Designing a minibinder against a ubiquinone biosynthesis O-methyltransferase

Our target is a ubiquinone biosynthesis O-methyltransferase from Actinomycetes.

The target sequence: MDEPWNHNVHYHPLVVGFVPDGCGRALDVGCGDGTLIRKLAARARDVTGVDRSPEMIAAARARCGDLPHARFAETDFPGTDPDLFAPGSYDFISAVAVLHHLDLPSALRAMAGLLAPGGRLAIIGLARTASPLDWVLGAAQFPAVRVVDALHGGARTAAAMPVRDPREPWSEVRRTSRRVLPGSRFRRHLLWRYSLLWQKP

The starting binder: DAARRAILDTGRRIFDRLSAYFDRGLEKHSTPMLEFYIDAIDLFIDIPEDLYGDSDADRAEKAATLAELEEARERAEAELDRQ

Backbone model:
């Protein structure tokens, strides 16, 4: 496998596994250099990656240049371009390590609005270590995190508990997701990540 | 091998203590404490399968452990939703 492993790539199988059978259109919000888009392209008839960074979009186009059904756009999310953001126009939406840069309730509502009925949303995110209980869970996972890193040839950068950059603490992400996306499944994962999986009614 | 087993055994002991504390009366616990319990369960569920052995007995142990964790999570989640 030519793809370098990192803590976000570790959970790509969970995201790809949630893509519905016969998926028509898939959207990856914050697609970065297109690593996930390449995997989604094997499962969907059309894939679109959006990112606000022109450097990342250039890298994604280079990585996916051999995929005629993969498209990329430099844009903010949420966005207004009707070719990218028509209501109900996607069967699958993913967002990996991007929601902590966005207004959480607004981003979730925008993603829900873009999904067709029965469409699926898969999020891998980060949340802020804020409460004493968050610190206990954050610290207690280090032995297991060391094993995960060792299984992948060791970490090039030491794993770090997120105490600053994610705006929302764990409790707020859980409560907001439950409120905005009723029936969603929120799960904590190693590497200080959560998954949020949802099928639109 | 021995190190892998020790991680699993330690996690098992921690879960057994948490479940004994919480499952006697889930309704007695605050929302943040139930969230903590659910999150601890989720971290154990996410332990890499490579830590379990490859024998039929090891695969059965993994399956039984995951089933027990998911059932405990479901009970705690139901109480969290009621609150």
């Amino acid at each position: 496998m030519d793809e370098p492993w990192n803590h976000n790539v570790h959970y790509h199988p969970l995201v790809v596994g949630f893509v519905p059978d016969g998926c028509g259109r898939a959207l990856d919000v914050g697609c970065g250099d297109g690593t996930l888009i390449r995997k989604l392209a094997a499962r969907a008839r059309d894939v679109t990656g959006v990112d606000r960074s022109p450097e990342m979009i250039a890298a994604a186009r280079a990585r996916c240049g051999d995929l005629p059904h993969a498209r990329f756009a430099e844009t903010d999310f949420p966005g207004t371009d009707p070719d990218l953001f028509a209501p109900g126009s996607y069967d699958f939406i993913s967002a990996v390590a991007v929601l902590h840069h966005l207004d959480l309730p607004s981003a979730l509502r925008a993603m829900a609005g873009l999904l067709a009925p029965g469409g699926r949303l898969a999020i891998i995110g980060l949340a802020r270590t804020a409460s004493p209980l968050d610190w206990v869970l954050g610290a207690a996972q280090f032995p297991a995190v060391r094993v995960v890193d060792a299984l992948h040839g060791g970490a090039r950068t030491a794993a770090a508990m997120p105490v600053r950059d994610p705006r929302e603490p764990w409790s707020e992400v859980r409560r907001t997701s439950r409120r905005v996306l009723p029936g969603s499944r929120f799960r904590r994962h190693l590497l200080w990540r959560y998954s949020l999986l949802w099928q639109k009614p | 091998d021995a190190a892998r087993r020790a991680i699993l055994d330690t996690g098992r002991r921690i879960f057994d203590r948490l479940s004994a504390y919480f499952d006697r009366g889930l309704e007695k616990h605050s929302t943040p404490m139930l969230e903590f319990y659910i999150d601890a369960i989720d971290l154990f569920i996410d332990i890499p399968e490579d830590l379990y052995g490859d024998s039929d007995a090891d695969r059965a142990e993994k399956a039984a452990t995951l089933a027990e964790l998911e059932e405990a999570r479901e009970r705690a989640e139901a109480e969290l939703d009621r609150q």

Nobody has measured binding here; every structure and outcome comes from a prediction model.

Trial 1. We change the binder's phenylalanine 36 to serine and aspartate 42 to glutamine, both in helix 2. Phe36 rests against the target's Leu133, Val136 and Leu137, while Asp42 lies along its Arg187 and Arg188, hydrogen bonding to the backbone of the latter. The prediction is a regression from the starting design, which remains our incumbent, the best so far. Ser36 only grazes Leu133, and Gln42 reaches the target's His189 but gives up the backbone bond. Uncovering a hydrophobic patch and removing a negative charge beside arginines could each be costly, and we cannot separate them.

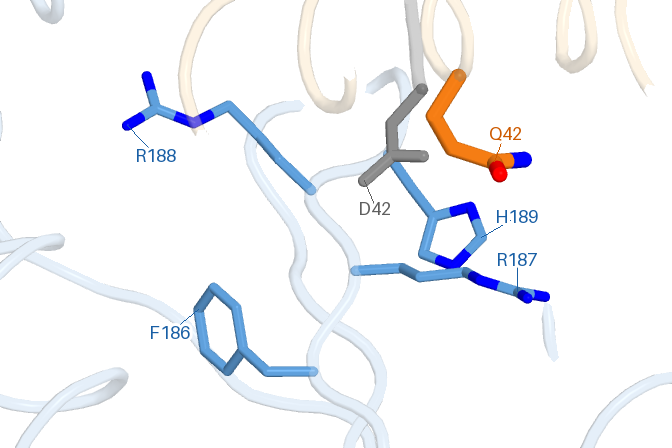
Aspartate 42 to glutamine, with the old side chain in gray, the new one in orange, and the target's Phe186, Arg187, Arg188 and His189 in blue. Here and below, any dashes link polar atoms that lie close in one sampled model; the text follows the consensus of the predictions, so the two can differ.

Trial 2. Next comes isoleucine 38 to glutamine, at a helix 2 position that just brushes the target's Arg174. This variant is predicted to perform far worse than the incumbent. The model cannot place it on the target with confidence, so we have no new contacts to interpret. Ile38 hardly meets the target, so perhaps its hydrophobic side chain supports the binder's own fold.

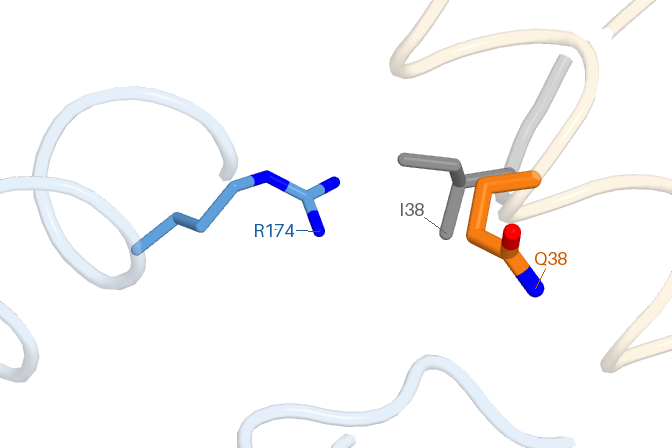
Isoleucine 38 to glutamine, beside the target's Arg174.

Trial 3. We combine isoleucine 38 to methionine, alanine 40 to valine and arginine 73 to leucine. Ile38 skims the target's Arg174, and Ala40 its Leu137. Arg73, in helix 3, lies against the target's Arg187 and hydrogen bonds to the Phe186 backbone, despite the like charges of Arg174, Arg185 and Arg187 nearby. Following these substitutions, predicted binding is far weaker, and again no reliable pose emerges. Any relief of charge repulsion fails to save the combination. Position 38 is suspect, having changed in both collapses, but a crowded Val40 or the loss of Arg73's backbone bond could also be responsible.

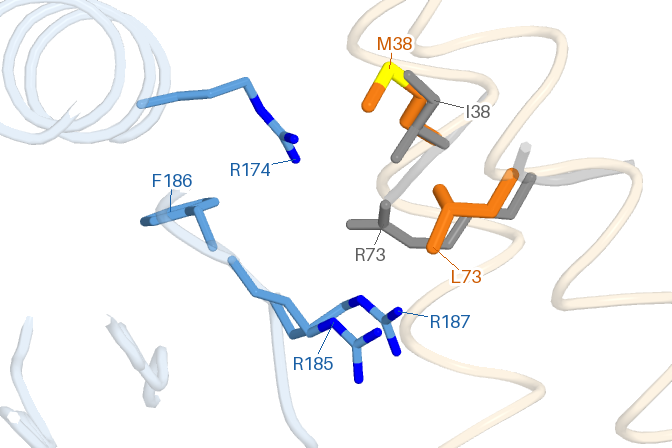
Arginine 73 to leucine and isoleucine 38 to methionine, with the target's Arg174, Arg185, Phe186 and Arg187.

Trial 4. Now we shorten glutamate 77 to aspartate in helix 3, where the glutamate forms a salt bridge with the target's Arg178. Engineered into the incumbent, this substitution tightens predicted binding, and we carry it forward. Yet Asp77 has no lasting contact with the target, and the only gain is distant, between the binder's Ile7 and the target's Pro143. The contacts do not explain the improvement, though they suggest this salt bridge is dispensable.

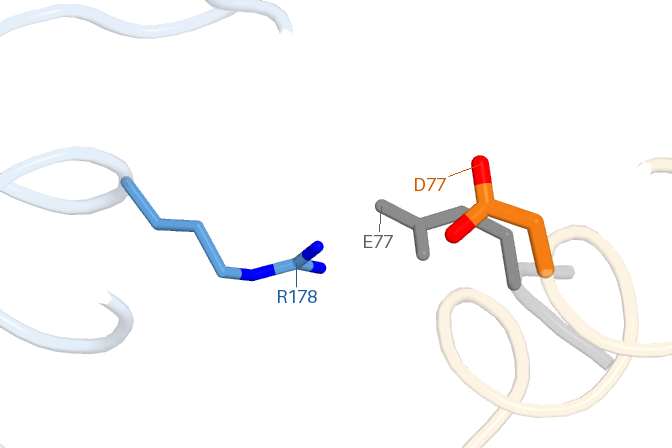
Glutamate 77 to aspartate, with the target's Arg178.

Trial 5. We try aspartate 50 to glutamate together with glutamate 71 to alanine. Asp50, in helix 2, leans on the target's Leu151; Glu71, in helix 3, does not engage the target. The model reports essentially no change, so the incumbent stays. Glu50 meets the same leucine and Ala71 makes no contact, so the longer acid apparently finds nothing new in this pose.

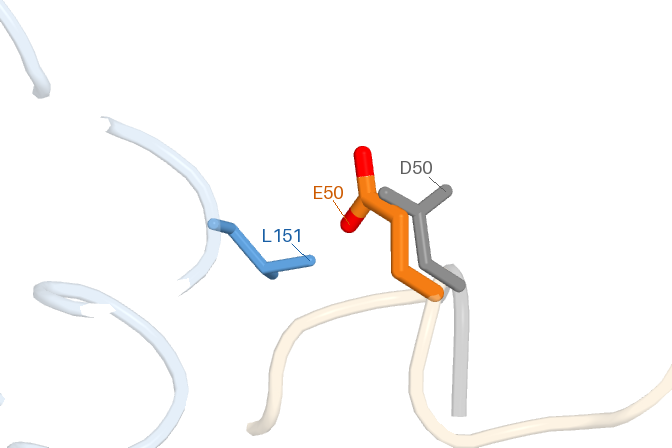
Aspartate 50 to glutamate, beside the target's Leu151.

Trial 6. Here we change leucine 69 to tyrosine, at a helix 3 position with no regular partner on the target. The variant is predicted to perform worse than the incumbent. Tyr69 does not reach the target either, so the contacts offer no explanation. Possibly the larger, more polar ring fits poorly among the binder's own helices.

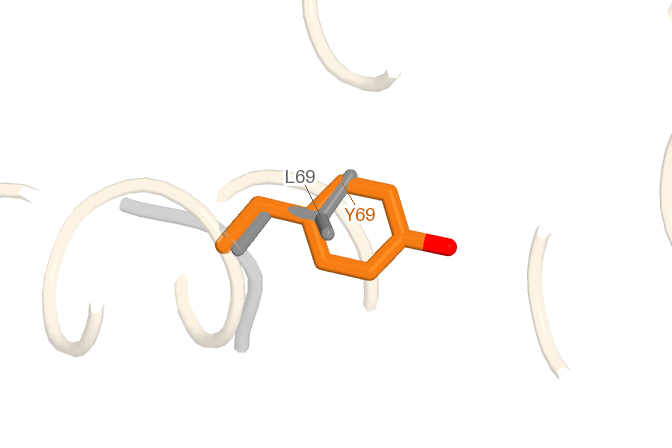
Leucine 69 to tyrosine, with no target residue near enough to draw.

Trial 7. We pair that same substitution, leucine 69 to tyrosine, with glutamate 49 to lysine in helix 2. Neither original residue holds on to the target. Following the pair, the binder is expected to bind more weakly, and we keep neither. The new side chains make no steady contact, but others shift: the binder's Ile47 gains the target's Ala144 and Leu190, while Ile7 leaves Pro143, Leu43 leaves Leu190, and Asp46 no longer nestles against Tyr11. Since Tyr69 is unfavorable alone, we cannot blame the charge reversal.

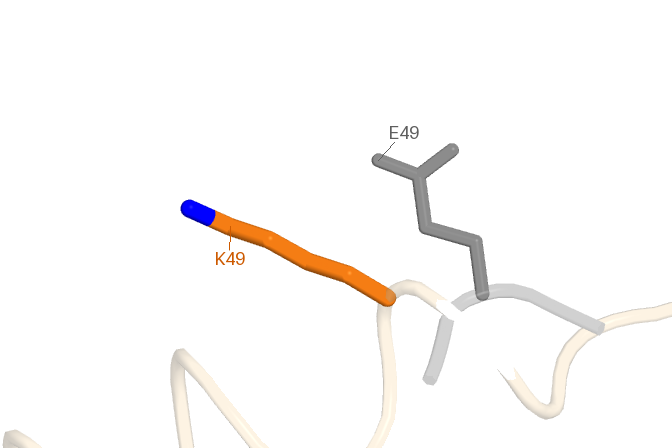
Glutamate 49 to lysine, with no target residue within drawing range.

Trial 8. We change aspartate 1 to glycine and proline 48 to alanine, and return aspartate 77 to glutamate. Asp1, at the binder's tip, and Asp77 are free of the target, whereas Pro48, in helix 2, sits against its Val148 and Leu151. Together these substitutions tighten predicted binding, giving us a new incumbent. Gly1 and Ala48 make no steady contact, and Glu77 only brushes Arg178. The gains are next to position 48: the binder's Ile47 settles against the target's Ala144 and Leu190, and Asp50 hydrogen bonds to its His10. Proline lacks the backbone hydrogen a helix uses for bonding, so alanine may let this stretch seat differently, though no variant tests it alone.

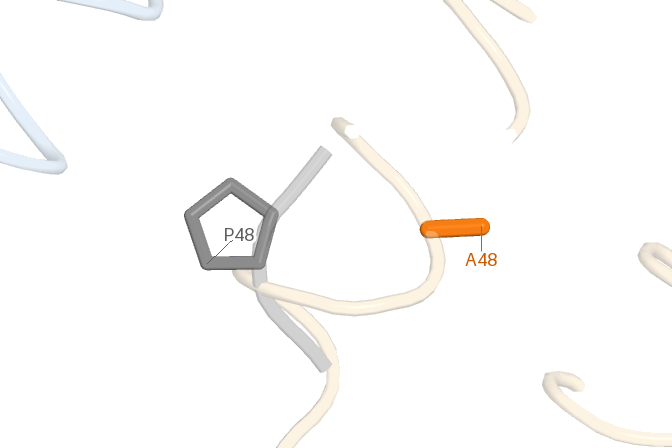
Proline 48 to alanine, with the old binder laid onto the new pose and no target residue close enough to draw.

Trial 9. We revisit aspartate 50 to glutamate, now with aspartate 16 to asparagine. Asp50 has its hydrogen bond to the target's His10, while Asp16, in helix 1, has no target partner. The prediction is an improvement on the incumbent, and both substitutions go forward. Glu50 keeps the bond and also lies against the target's Val148; Asn16 stays clear of the interface. Why would Glu50 help now and not in trial 5? Perhaps its extra methylene is useful only once the neighboring stretch has shifted, but Asn16 could also account for the gain.

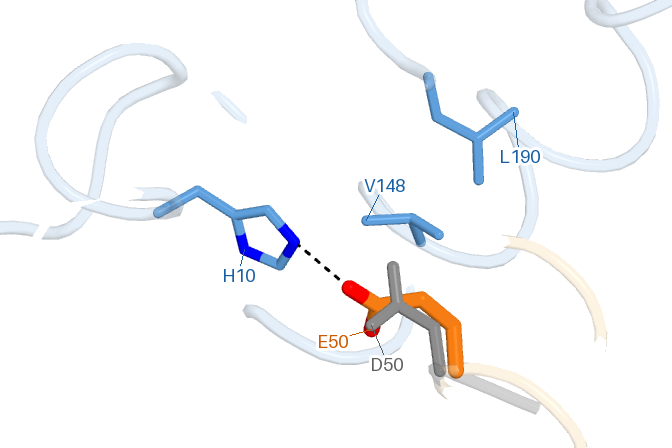
Aspartate 50 to glutamate, with the target's His10, Val148 and Leu190.

Trial 10. We turn to glutamate 74 to aspartate in helix 3, where the glutamate has no persistent target contact. This variant is predicted to perform on par with the incumbent, which we retain. Asp74 has no partner either, and keeping the charge probably makes this a mild change. The binder's Ile45 loses touch with the target's Arg187 at no evident cost.

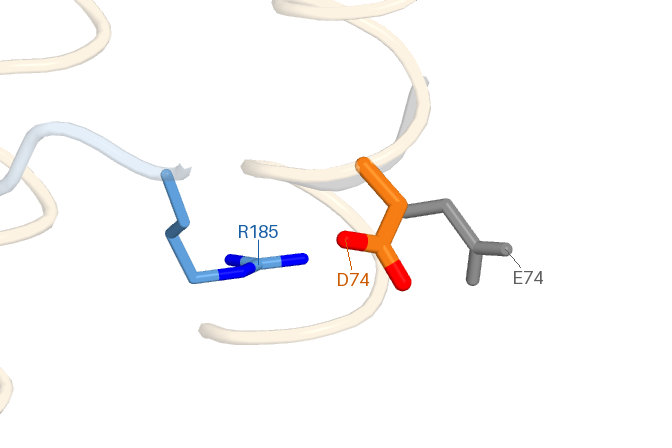
Glutamate 74 to aspartate, near the target's Arg185.

Trial 11. We change isoleucine 7 to methionine and phenylalanine 36 to isoleucine. Ile7, in helix 1, covers the target's Pro143, Ala144 and Val147, and Phe36 spans its Leu133, Val136 and Leu137. Following these substitutions, computed binding is far weaker. Met7 keeps the same partners, but Ile36 retains only Leu133, and the binder's Glu70 loses its salt bridge to Arg187. As with serine in trial 1, a smaller residue at 36 leaves the patch partly uncovered. That points to the broad aromatic ring mattering, although neither trial changes it alone.

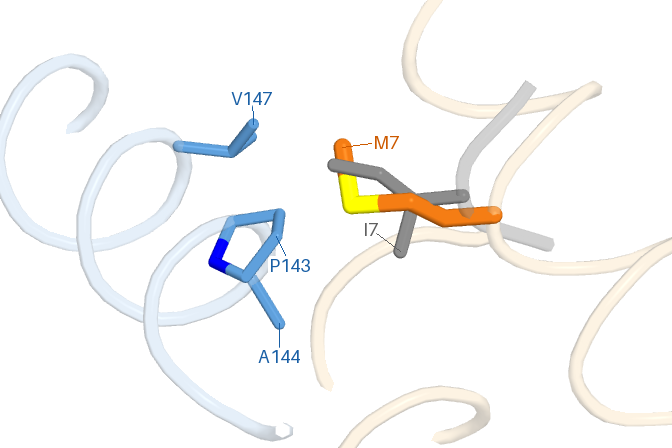
Isoleucine 7 to methionine, against the target's Pro143, Ala144 and Val147.

Trial 12. At the binder's last residue, which is free of the target, we change glutamine 83 to arginine. The substitution roughly preserves predicted binding, and the incumbent stands. Arg83 also stays out of contact, presumably too far from the target's arginines for its charge to matter.

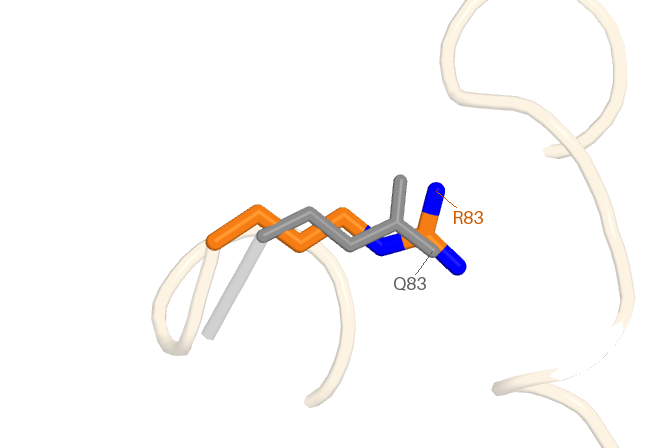
Glutamine 83 to arginine, with no target residue near enough to show.

Trial 13. We combine arginine 17 to phenylalanine in helix 1, glycine 25 to serine in a loop, and glutamate 71 to alanine in helix 3. None of these residues engages the target. The prediction is no real change from the incumbent, so none goes forward. The replacements also make no contact, and these positions seem tolerant of quite different chemistry.

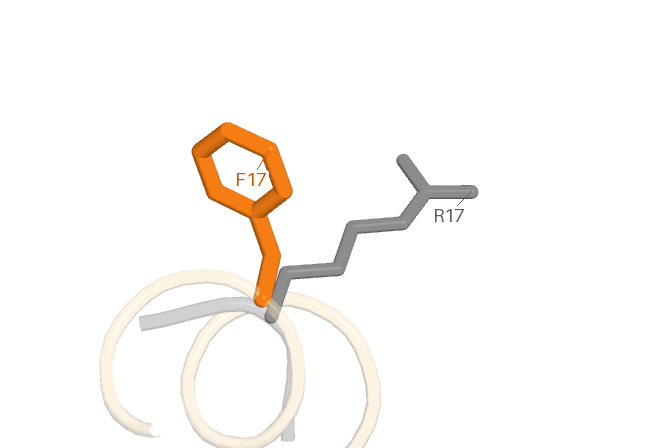
Arginine 17 to phenylalanine, with no target residue in range.

Trial 14. Now we take leucine 43 to tryptophan. This helix 2 leucine sits among the target's Leu137, Arg188, His189 and Leu190. The variant is predicted to perform far worse than the incumbent. Trp43 keeps only Leu190 of those partners and reaches Ala140 and Gln141 instead. Around it, the binder's Phe36 loses Val136, Asp42 no longer rests on Arg188, and Ile47 loses Leu190. The ring is probably too large for the site and displaces its neighbors, and new salt bridges from Asp46 and Glu49 to the target's Arg187 do not compensate.

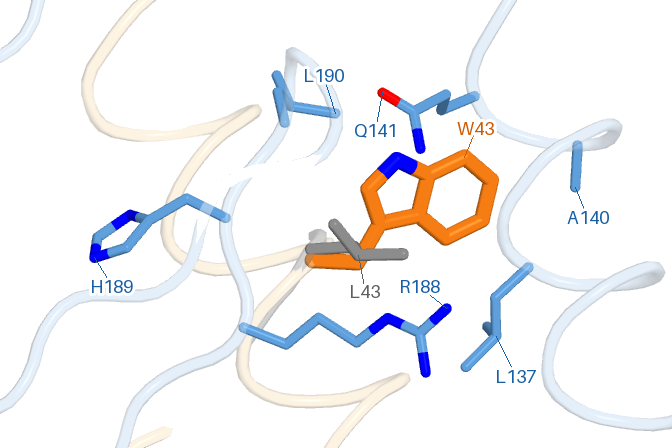
Leucine 43 to tryptophan, among the target's Leu137, Ala140, Gln141, Arg188, His189 and Leu190.

Trial 15. We change aspartate 23 to methionine, at a helix 1 position outside the interface. Following this substitution, the binder is expected to bind about as strongly as before, and the incumbent holds. Met23 finds no target partner. The binder's Glu70 loses its salt bridge to the target's Arg185, but Arg73 also moves away from that like charge, so the effects may offset.

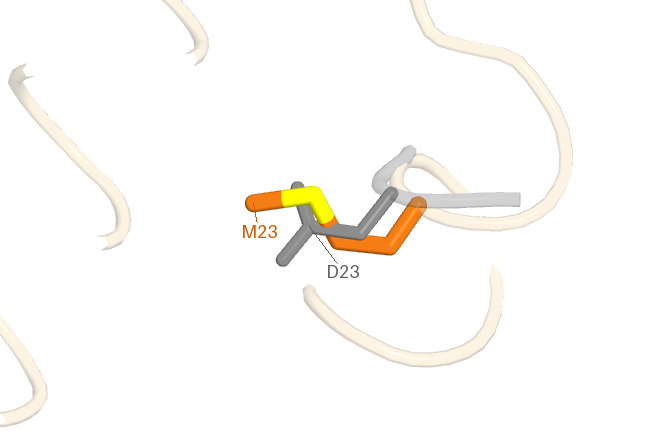
Aspartate 23 to methionine, with no target residue close enough to appear.

Trial 16. We lengthen aspartate 46 to glutamate in helix 2. Asp46 lies against the target's His189 and Leu190, hydrogen bonding to the histidine and to the leucine's backbone. Engineered into the incumbent, this substitution loosens predicted binding. Glu46 keeps those interactions and even adds a hydrogen bond to the target's Tyr11, while Ile45 loses Arg187 and Glu70 its bridge to Arg185. Those same losses cost little in trial 15, so the contacts do not settle the matter. Perhaps the shorter, less flexible aspartate simply fits this spacing better.

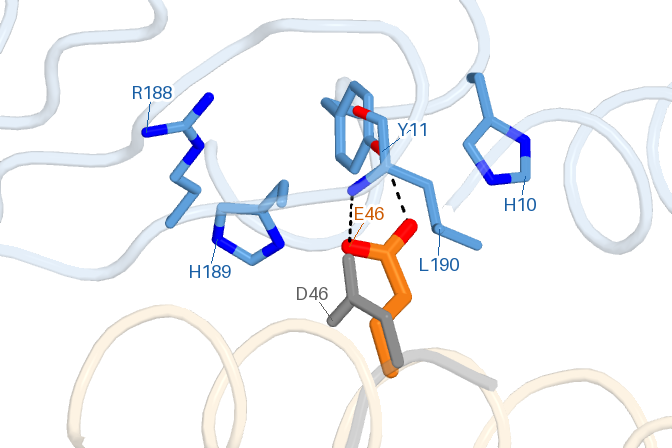
Aspartate 46 to glutamate, with the target's His10, Tyr11, Arg188, His189 and Leu190.

The best design overall is therefore the one from trial 9: GAARRAILDTGRRIFNRLSAYFDRGLEKHSTPMLEFYIDAIDLFIDIAEELYGDSDADRAEKAATLAELEEARERAEAELDRQ

It differs from the start by Gly1, Asn16, Ala48 and Glu50, with position 77 back at glutamate. Its predicted binding is far better than the starting design's, and the model is confident in the interface.

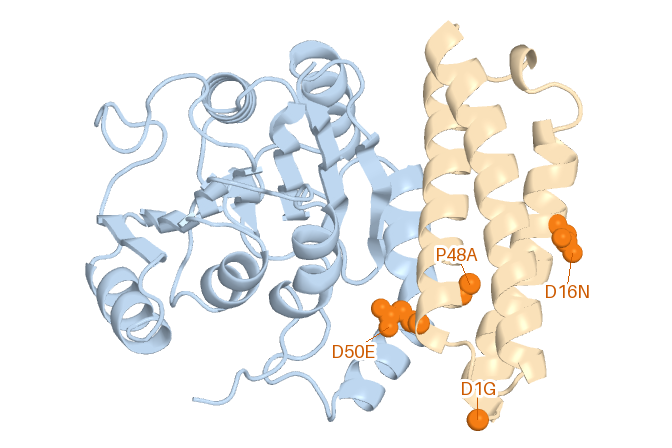
The final complex, with the target pale blue, the binder pale orange, and side chains that differ from the start as orange spheres.

So what does this target want? The predictions favor hydrophobic side chains of the right size, mostly on the binder's helix 2. That means a broad ring at 36 over the target's Leu133, Val136 and Leu137, and a leucine at 43 between its Leu137 and Leu190. The binder's Ile7, Ile47 and Leu51 extend this cover across the target's Pro143, Ala144 and Val147.

The favored designs meet the target's arginines with acids: Glu35 at Arg174, Asp39 at Arg174 and Arg188, Asp42 and Glu70 at Arg187, and Glu77 and Asp81 at Arg178, although the bridge from 77 appears optional. They keep a short aspartate at 46 for the target's His189 and the Leu190 backbone, and combine alanine at 48 with a glutamate at 50 that reaches its His10 and Val148.

The predictions argue against shrinking the binder's Phe36, enlarging Leu43 or lengthening Asp46. They also favor leaving Ile38 and Leu69 alone, even though these residues have little or no contact with the target.